An antibody Fv against the putative HNH nuclease YajD

The surface of YajD that this antibody covers is a patchwork of helices and loops. The helices offer tyrosine, proline and leucine for nonpolar packing, while the loops present charged side chains and exposed backbone.

Target sequence: MLEHTAEAKKFYKSRAWQKCRATYIQSVFGLCERCSEPGKIVHHKKYINAQNVNDPYITLNHDNLELLCQDCHNKEHFEKYSPLREGFKFDDKGNLVEV

Starting antibody: VH: QVQLVQSGAEVKKPGASVKVSCKASGYTIATTFMNWMRQAPGQGLEWMGWILPLFDHITYADKFQGRVTFTLDTSISTAYMELSRLRSDDTAVYYCARPRGGPLVLAYWGQGTLVTVSS VL: DVVMTQSPLSLPVTLGQPASISCRSSQSLLDSNGDQMLHWYLQKPGQSPQLLIYLASNRLSGVPDRFSGSGSGTDFTLKISRVEAEDVGVYYCMQNLGSRATFGQGTKLEIK

Backbone model:
Amino acid sequence: MLEHTAEAKKFYKSRAWQKCRATYIQSVFGLCERCSEPGKIVHHKKYINAQNVNDPYITLNHDNLELLCQDCHNKEHFEKYSPLREGFKFDDKGNLVEV
Amino acid sequence: QVQLVQSGAEVKKPGASVKVSCKASGYTIATTFMNWMRQAPGQGLEWMGWILPLFDHITYADKFQGRVTFTLDTSISTAYMELSRLRSDDTAVYYCARPRGGPLVLAYWGQGTLVTVSS
Amino acid sequence: DVVMTQSPLSLPVTLGQPASISCRSSQSLLDSNGDQMLHWYLQKPGQSPQLLIYLASNRLSGVPDRFSGSGSGTDFTLKISRVEAEDVGVYYCMQNLGSRATFGQGTKLEIK
């Protein structure tokens, strides 16, 4: 069972994350980094959990981010298991929200 | 091609301060963490801390807390490390380094800046 | 602070022979993603450190396949299957669990 914490939810709503995400999307010209279609989801390569959510080296570091379109994100999610697949989804703006 | 080019060697007296620069090219300096290390002559590497420019998140290694300051000038893509109240045992080569994707590991290093502290 | 201990500190090797370097940490380096937060660097004479192996066992692109890393928890090993002249320098293990780094003391590899 994968656990989605109140800390992770608070982080994804934070001003710091919203600014980090927006800045990252601009830096990659809003394009999916795998297929060059319009990007949708900013994905953490080393995923966020209760243990690392307060570490900006993990959470706010552009080197830990990738912009994906929905299709490329679905391929990544399907081929890898992560806590973020359980009880959460990305909305139309690429924010993590509860299912 | 990411490059980190550091300022030249410095000679300082005990009690002075030194400010080492690290000019970044090939990426946007505000978007990643800049780490600082040093290496005393004939000794191993020692981590001094990091700065995330975008949000003024800074971490100093405990040993340097109170003597070191990290700053950034994004307009010239340059990071700075300032070490105050210098002692002779601060003689070292100082390095800037940044992570390279995925593993968040220090893959890009500056060429090093020798700081000599002598009376 | 996590203490990193390397052995040996000096490693004379005959050209073409294997070499092995050990690194031990004072605590487990396993992070909450299941990654071993242990990395290997080579500092060639007169140069800045260069990354060889990350997350215990992954070779950085461009690093020869005669270099391999292994280990988990507190015990890690770097191996060179066949030492070449260009491999001379000081090898460091580095941990960055919790995004705070410490280095081992270094292992000086020399051709004898």

Every structure here is a prediction, and every outcome is inferred from those structures without measurement. Numbering runs sequentially along each chain, and residues without a heavy-chain or light-chain label belong to the target.

At the start, heavy-chain Phe33, Trp50 and Leu104 gather around target Tyr57, and heavy-chain Arg98 pairs with target Asp63. Light-chain Asp31 and Asp35 form salt bridges with target Lys46. Each mutant is built on, and compared with, the best design so far, called the incumbent.

What happens with heavy-chain T31L and F33Q, both in CDR-H1? The pair is predicted to be strongly deleterious. In the incumbent, the threonine rests against His62 and the phenylalanine against Pro56, Tyr57 and Asn61. The mutant has no reliable pose. Replacing a packed ring with a polar amide is a plausible cause, though the edits cannot be separated.

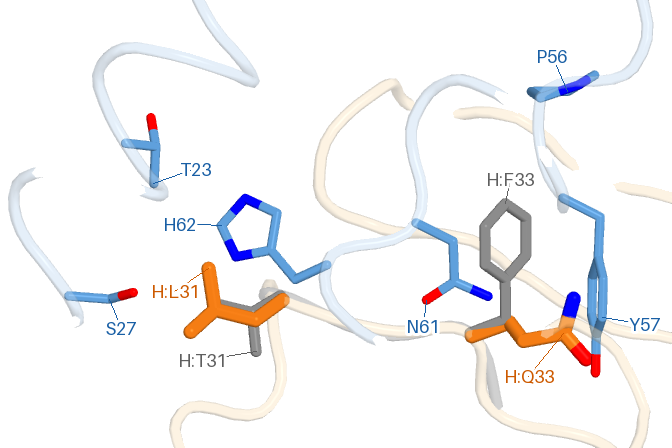
Heavy-chain T31L and F33Q laid onto the incumbent's pose near target Pro56, Tyr57 and His62, with old side chains gray, new ones orange and target residues blue. Dashes in these pictures mark polar contacts in a single prediction; the text counts only contacts that most of the models share.

How does the antibody respond to light-chain N33L in CDR-L1 and G98Y in CDR-L3? It comes out far behind in the prediction and cannot be placed with confidence. The asparagine lies against Lys46 and Tyr47 and hydrogen-bonds to the Tyr47 backbone, a bond leucine's side chain cannot make. The glycine only grazes Asp55, and a tyrosine there may lack room.

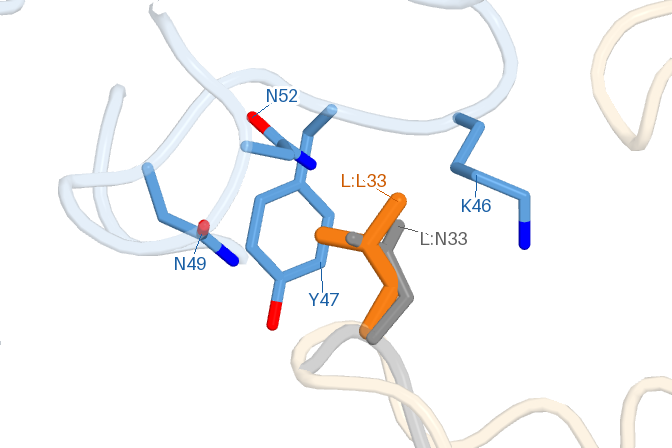
Light-chain N33L laid onto the incumbent's pose beside target Lys46 and Tyr47.

What about heavy-chain T32H in CDR-H1 with G101K in CDR-H3? These edits are expected to enhance affinity, and both are carried forward. The old residues hardly reach the target. Now histidine packs against His62, while lysine lies along Asp63, hydrogen-bonds to Tyr24 and forms a salt bridge with Glu33. Reach and complementary charge probably help, even as light-chain Ser32 trades its Asn49 and Gln51 contacts for a bond to the Tyr47 backbone.

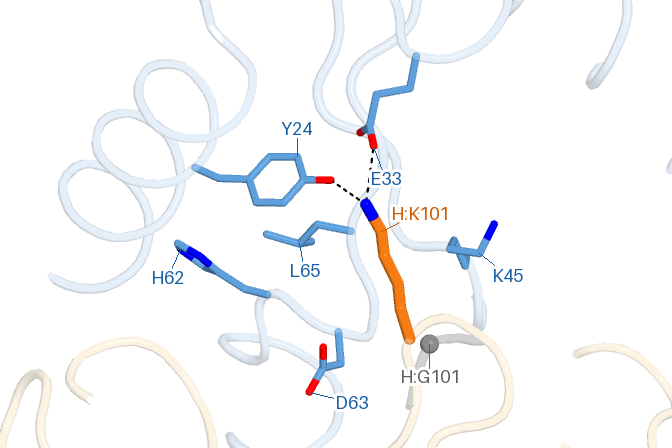
Heavy-chain G101K with target Tyr24, Glu33 and Asp63.

Where do light-chain N33M and M37Y, both in CDR-L1, leave the design? The predicted effect is negative. The new methionine touches Tyr47, Lys80 and Tyr81 but gives up asparagine's bonds to the Lys45 and Tyr47 backbone. Tyrosine keeps the packing against Lys46, yet light-chain Asp31 loses its salt bridge there. New hydrogen bonds from CDR-L3 apparently fail to compensate.

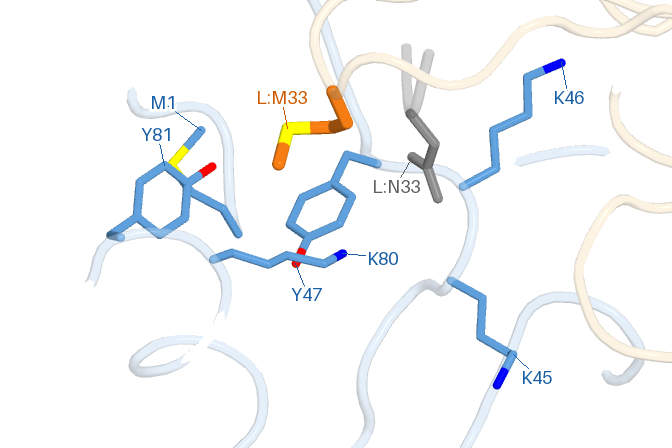
Light-chain N33M with target Tyr47, Lys80 and Tyr81.

Suppose the light-chain edits are N33D and, in CDR-L3, S99G: what then? This mutant falls behind in the prediction. Aspartate keeps the Tyr47 backbone bond and adds a salt bridge with Lys46, but drops the Lys45 bond. Glycine gives up serine's hydrogen bond to Asp55 and most of its contact with Tyr57. The losses seem to outweigh the added charge pair.

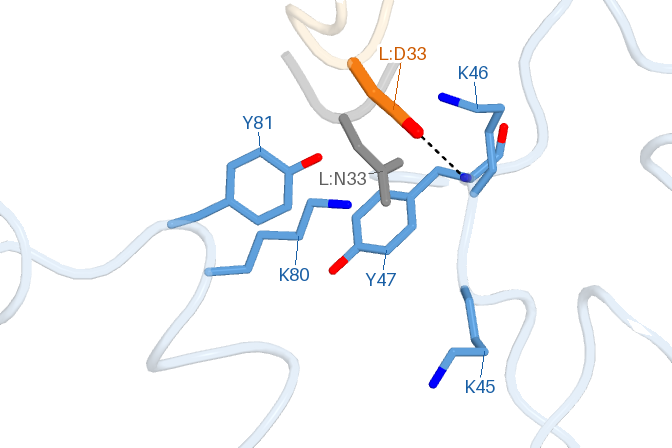
Light-chain N33D with target Lys45, Lys46 and Tyr47.

What follows from heavy-chain F33R together with R98G in CDR-H3? The predicted effect is strongly negative, and no dependable pose emerges. One edit removes the ring that meets Pro56 and Tyr57, and the other removes the salt bridge with Asp63. Either loss could account for the result.

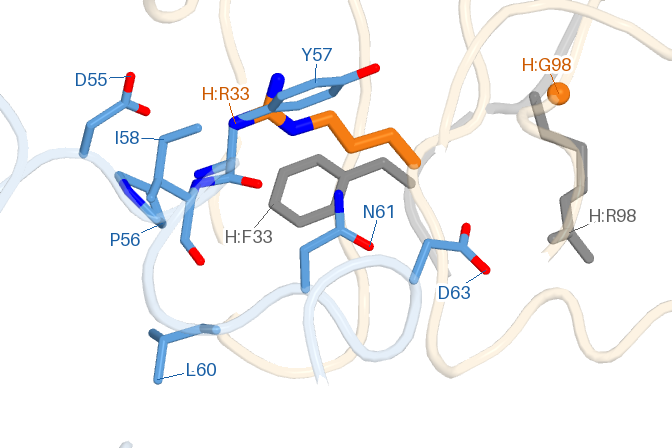
Heavy-chain F33R and R98G laid onto the incumbent's pose near target Pro56, Tyr57 and Asp63.

How do light-chain N33Y and S99N fare? They are expected to reduce affinity sharply. Tyrosine retains the packing against Lys46 and Tyr47 and the Tyr47 backbone bond, but loses the bond to Lys45, and light-chain Asp31 and Met37 stop packing against Lys46. The new asparagine merely brushes Asp55, where serine holds both Asp55 and Tyr57. The bulky ring may be shifting the light chain.

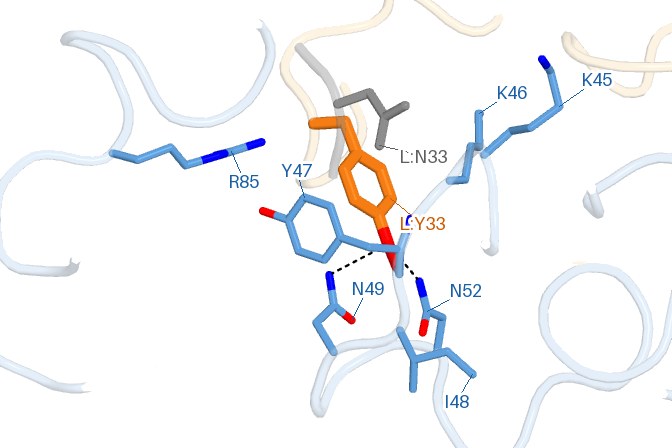
Light-chain N33Y with target Lys45, Lys46 and Tyr47.

And if light-chain S99N comes with heavy-chain H57L in CDR-H2? This pair is predicted to be beneficial and joins the incumbent. Leucine sits against Pro56 as histidine does, perhaps a better match for that nonpolar ring. Here the asparagine hydrogen-bonds to Asp55 and packs against Tyr57, suggesting that its poor contact in the previous mutant depends on the accompanying tyrosine. Light-chain Ser32 also returns to Asn49 and Gln51, while light-chain Asn33 releases Lys45.

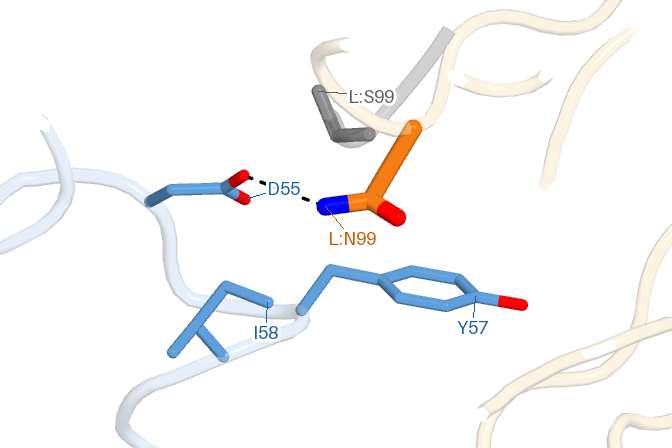
Light-chain S99N with target Asp55, Tyr57 and Ile58.

What do heavy-chain L54H and F55Y, neighbors in CDR-H2, do? They are predicted to be deleterious. Histidine preserves leucine's contact with Lys19. Tyrosine keeps phenylalanine's contacts with Lys19, Cys20 and Leu60 and bonds to the Cys20 backbone, but loses Ala16. This helical patch may prefer nonpolar partners even when a hydrogen bond is available.

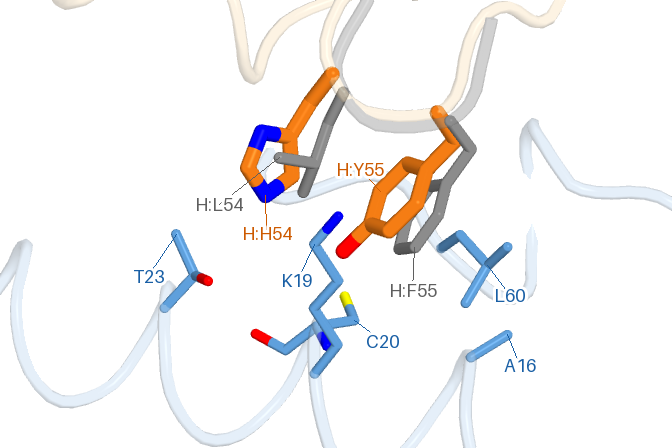
Heavy-chain L54H and F55Y with target Ala16, Lys19, Cys20 and Leu60.

Which way does heavy-chain L54I with light-chain N33R go? It lands far behind in the prediction, without a trustworthy pose. Isoleucine changes the branching of the side chain next to Lys19. Arginine replaces a compact partner of the Tyr47 backbone with a long, positive one beside Lys46, so crowding or repulsion is a reasonable suspicion.

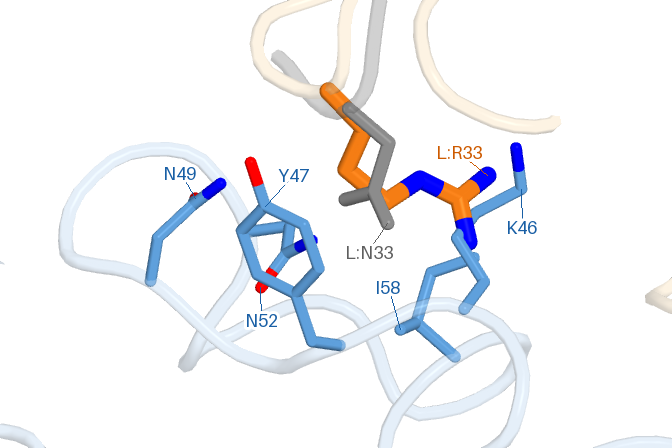
Light-chain N33R laid onto the incumbent's pose beside target Lys46 and Tyr47.

What should we expect of heavy-chain T31Y and F33S? The prediction is strongly deleterious, with no settled placement on the target. Tyrosine adds bulk where threonine meets His62, and serine is probably too small to cover Pro56, Tyr57 and Asn61. Like glutamine and arginine, it puts a polar group in place of the phenylalanine ring.

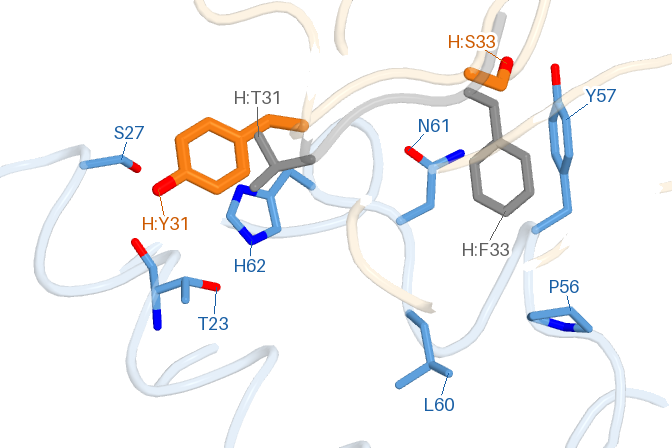
Heavy-chain T31Y and F33S laid onto the incumbent's pose near target Pro56, Tyr57 and His62.

How do heavy-chain H32Y and, in CDR-H3, G102S compare with the incumbent? They are expected to reduce affinity. Tyrosine keeps the His62 contact and adds Asp63, while serine preserves glycine's backbone bond to Asp63 and also touches Lys45. Since contacts are gained, they do not explain this outcome.

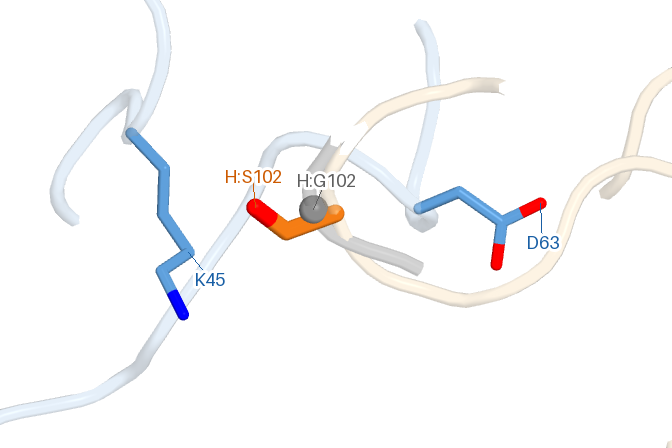
Heavy-chain G102S with target Lys45 and Asp63.

What comes of heavy-chain F33I with L104M in CDR-H3? The pair is predicted to be neutral, so the incumbent stays. Isoleucine holds Tyr57 and Asn61 but loses Pro56. Methionine keeps leucine's contacts with Tyr57, Asp63 and Asn64 and extends to Lys46. This region seems to tolerate some reshaping with nonpolar side chains, although one edit could be offsetting the other.

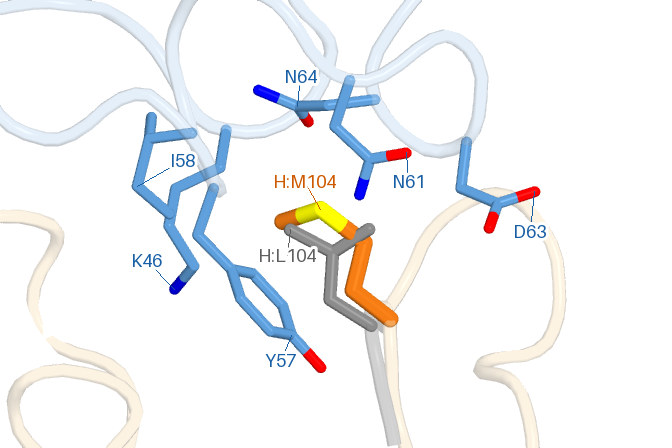
Heavy-chain L104M with target Lys46, Tyr57, Asp63 and Asn64.

What is the effect of light-chain N99S and A101F, both in CDR-L3? The mutant comes out ahead in the prediction and becomes the incumbent. The restored serine engages Asp55 and Tyr57 just as asparagine does. Alanine has no steady contact, whereas phenylalanine reaches Tyr57. Added packing around that ring is the likelier explanation, though neither edit is tested alone.

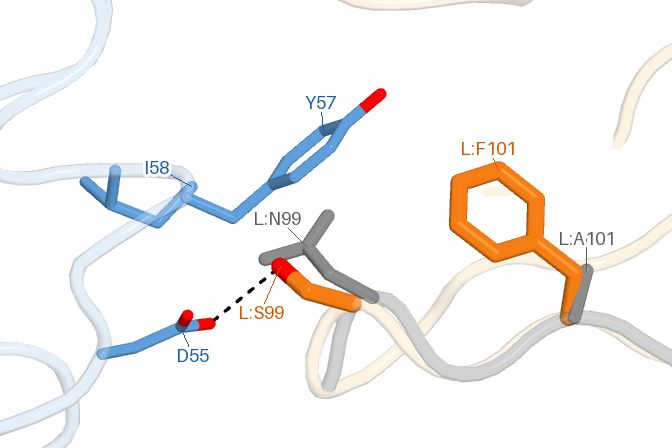
Light-chain N99S and A101F with target Asp55, Tyr57 and Ile58.

What if two phenylalanines become tryptophans, through heavy-chain F33W and light-chain F101W? Affinity is expected to fall steeply, and the pose becomes uncertain. Both original rings lie against Tyr57, so enlarging them together may overfill the space around it.

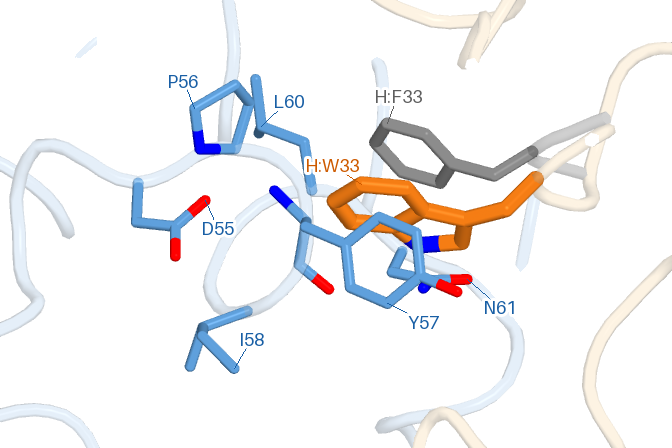
Heavy-chain F33W laid onto the incumbent's pose near target Pro56, Tyr57 and Asn61.

How does heavy-chain F55G combine with light-chain N33W? The predicted effect is large and negative. Glycine abandons the patch formed by Ala16, Lys19, Cys20 and Leu60. Tryptophan retains asparagine's contacts with Lys46 and Tyr47, though light-chain Ser32 loses its backbone bond to Asn49 and its packing against Gln51. The vacated patch is the more obvious suspect.

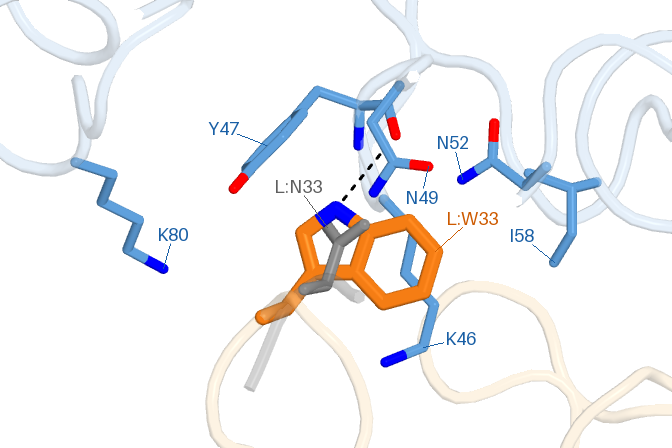
Light-chain N33W with target Lys46, Tyr47 and Asn49.

The best design of the series carries heavy-chain T32H, H57L and G101K with light-chain A101F. It comes out far ahead of the start in the prediction, and its interface is modelled with confidence.

Its sequence: VH: QVQLVQSGAEVKKPGASVKVSCKASGYTIATHFMNWMRQAPGQGLEWMGWILPLFDLITYADKFQGRVTFTLDTSISTAYMELSRLRSDDTAVYYCARPRKGPLVLAYWGQGTLVTVSS VL: DVVMTQSPLSLPVTLGQPASISCRSSQSLLDSNGDQMLHWYLQKPGQSPQLLIYLASNRLSGVPDRFSGSGSGTDFTLKISRVEAEDVGVYYCMQNLGSRFTFGQGTKLEIK

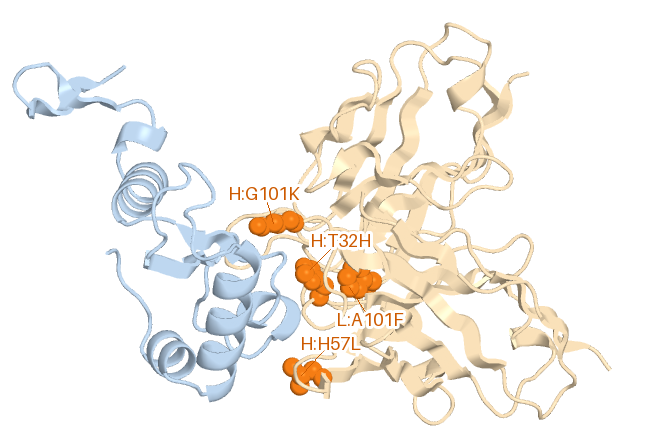
The whole final complex, with the target pale blue, the antibody pale orange and side chains that differ from the start as orange spheres.

So what does YajD want from a binder? Because the edits come in pairs, preferences at single positions remain inferences. The predictions favor nonpolar packing around target Pro56 and Tyr57, supplied by heavy-chain Phe33, Trp50, Leu57 and Leu104 and light-chain Phe101. They also favor nonpolar heavy-chain Leu54 and Phe55 on the helical patch around target Lys19.

Around this packing, the favored design matches charges: heavy-chain Arg98 with target Asp63, heavy-chain Lys101 with target Glu33, and light-chain Asp31 and Asp35 with target Lys46. Heavy-chain His32 rests against target His62. Small residues supply hydrogen bonds, with heavy-chain Gly102 meeting the Asp63 backbone, light-chain Asn33 the Tyr47 backbone, and light-chain Ser99 or Asn99 meeting Asp55.

The predictions argue against polar residues at heavy-chain position 33, against enlarging both phenylalanines beside Tyr57, and against stripping the heavy-chain Phe55 site or making it more polar. They also favor leaving light-chain Asn33 alone, since every mutant that replaces it falls behind, even when the replacement keeps its bond to Tyr47.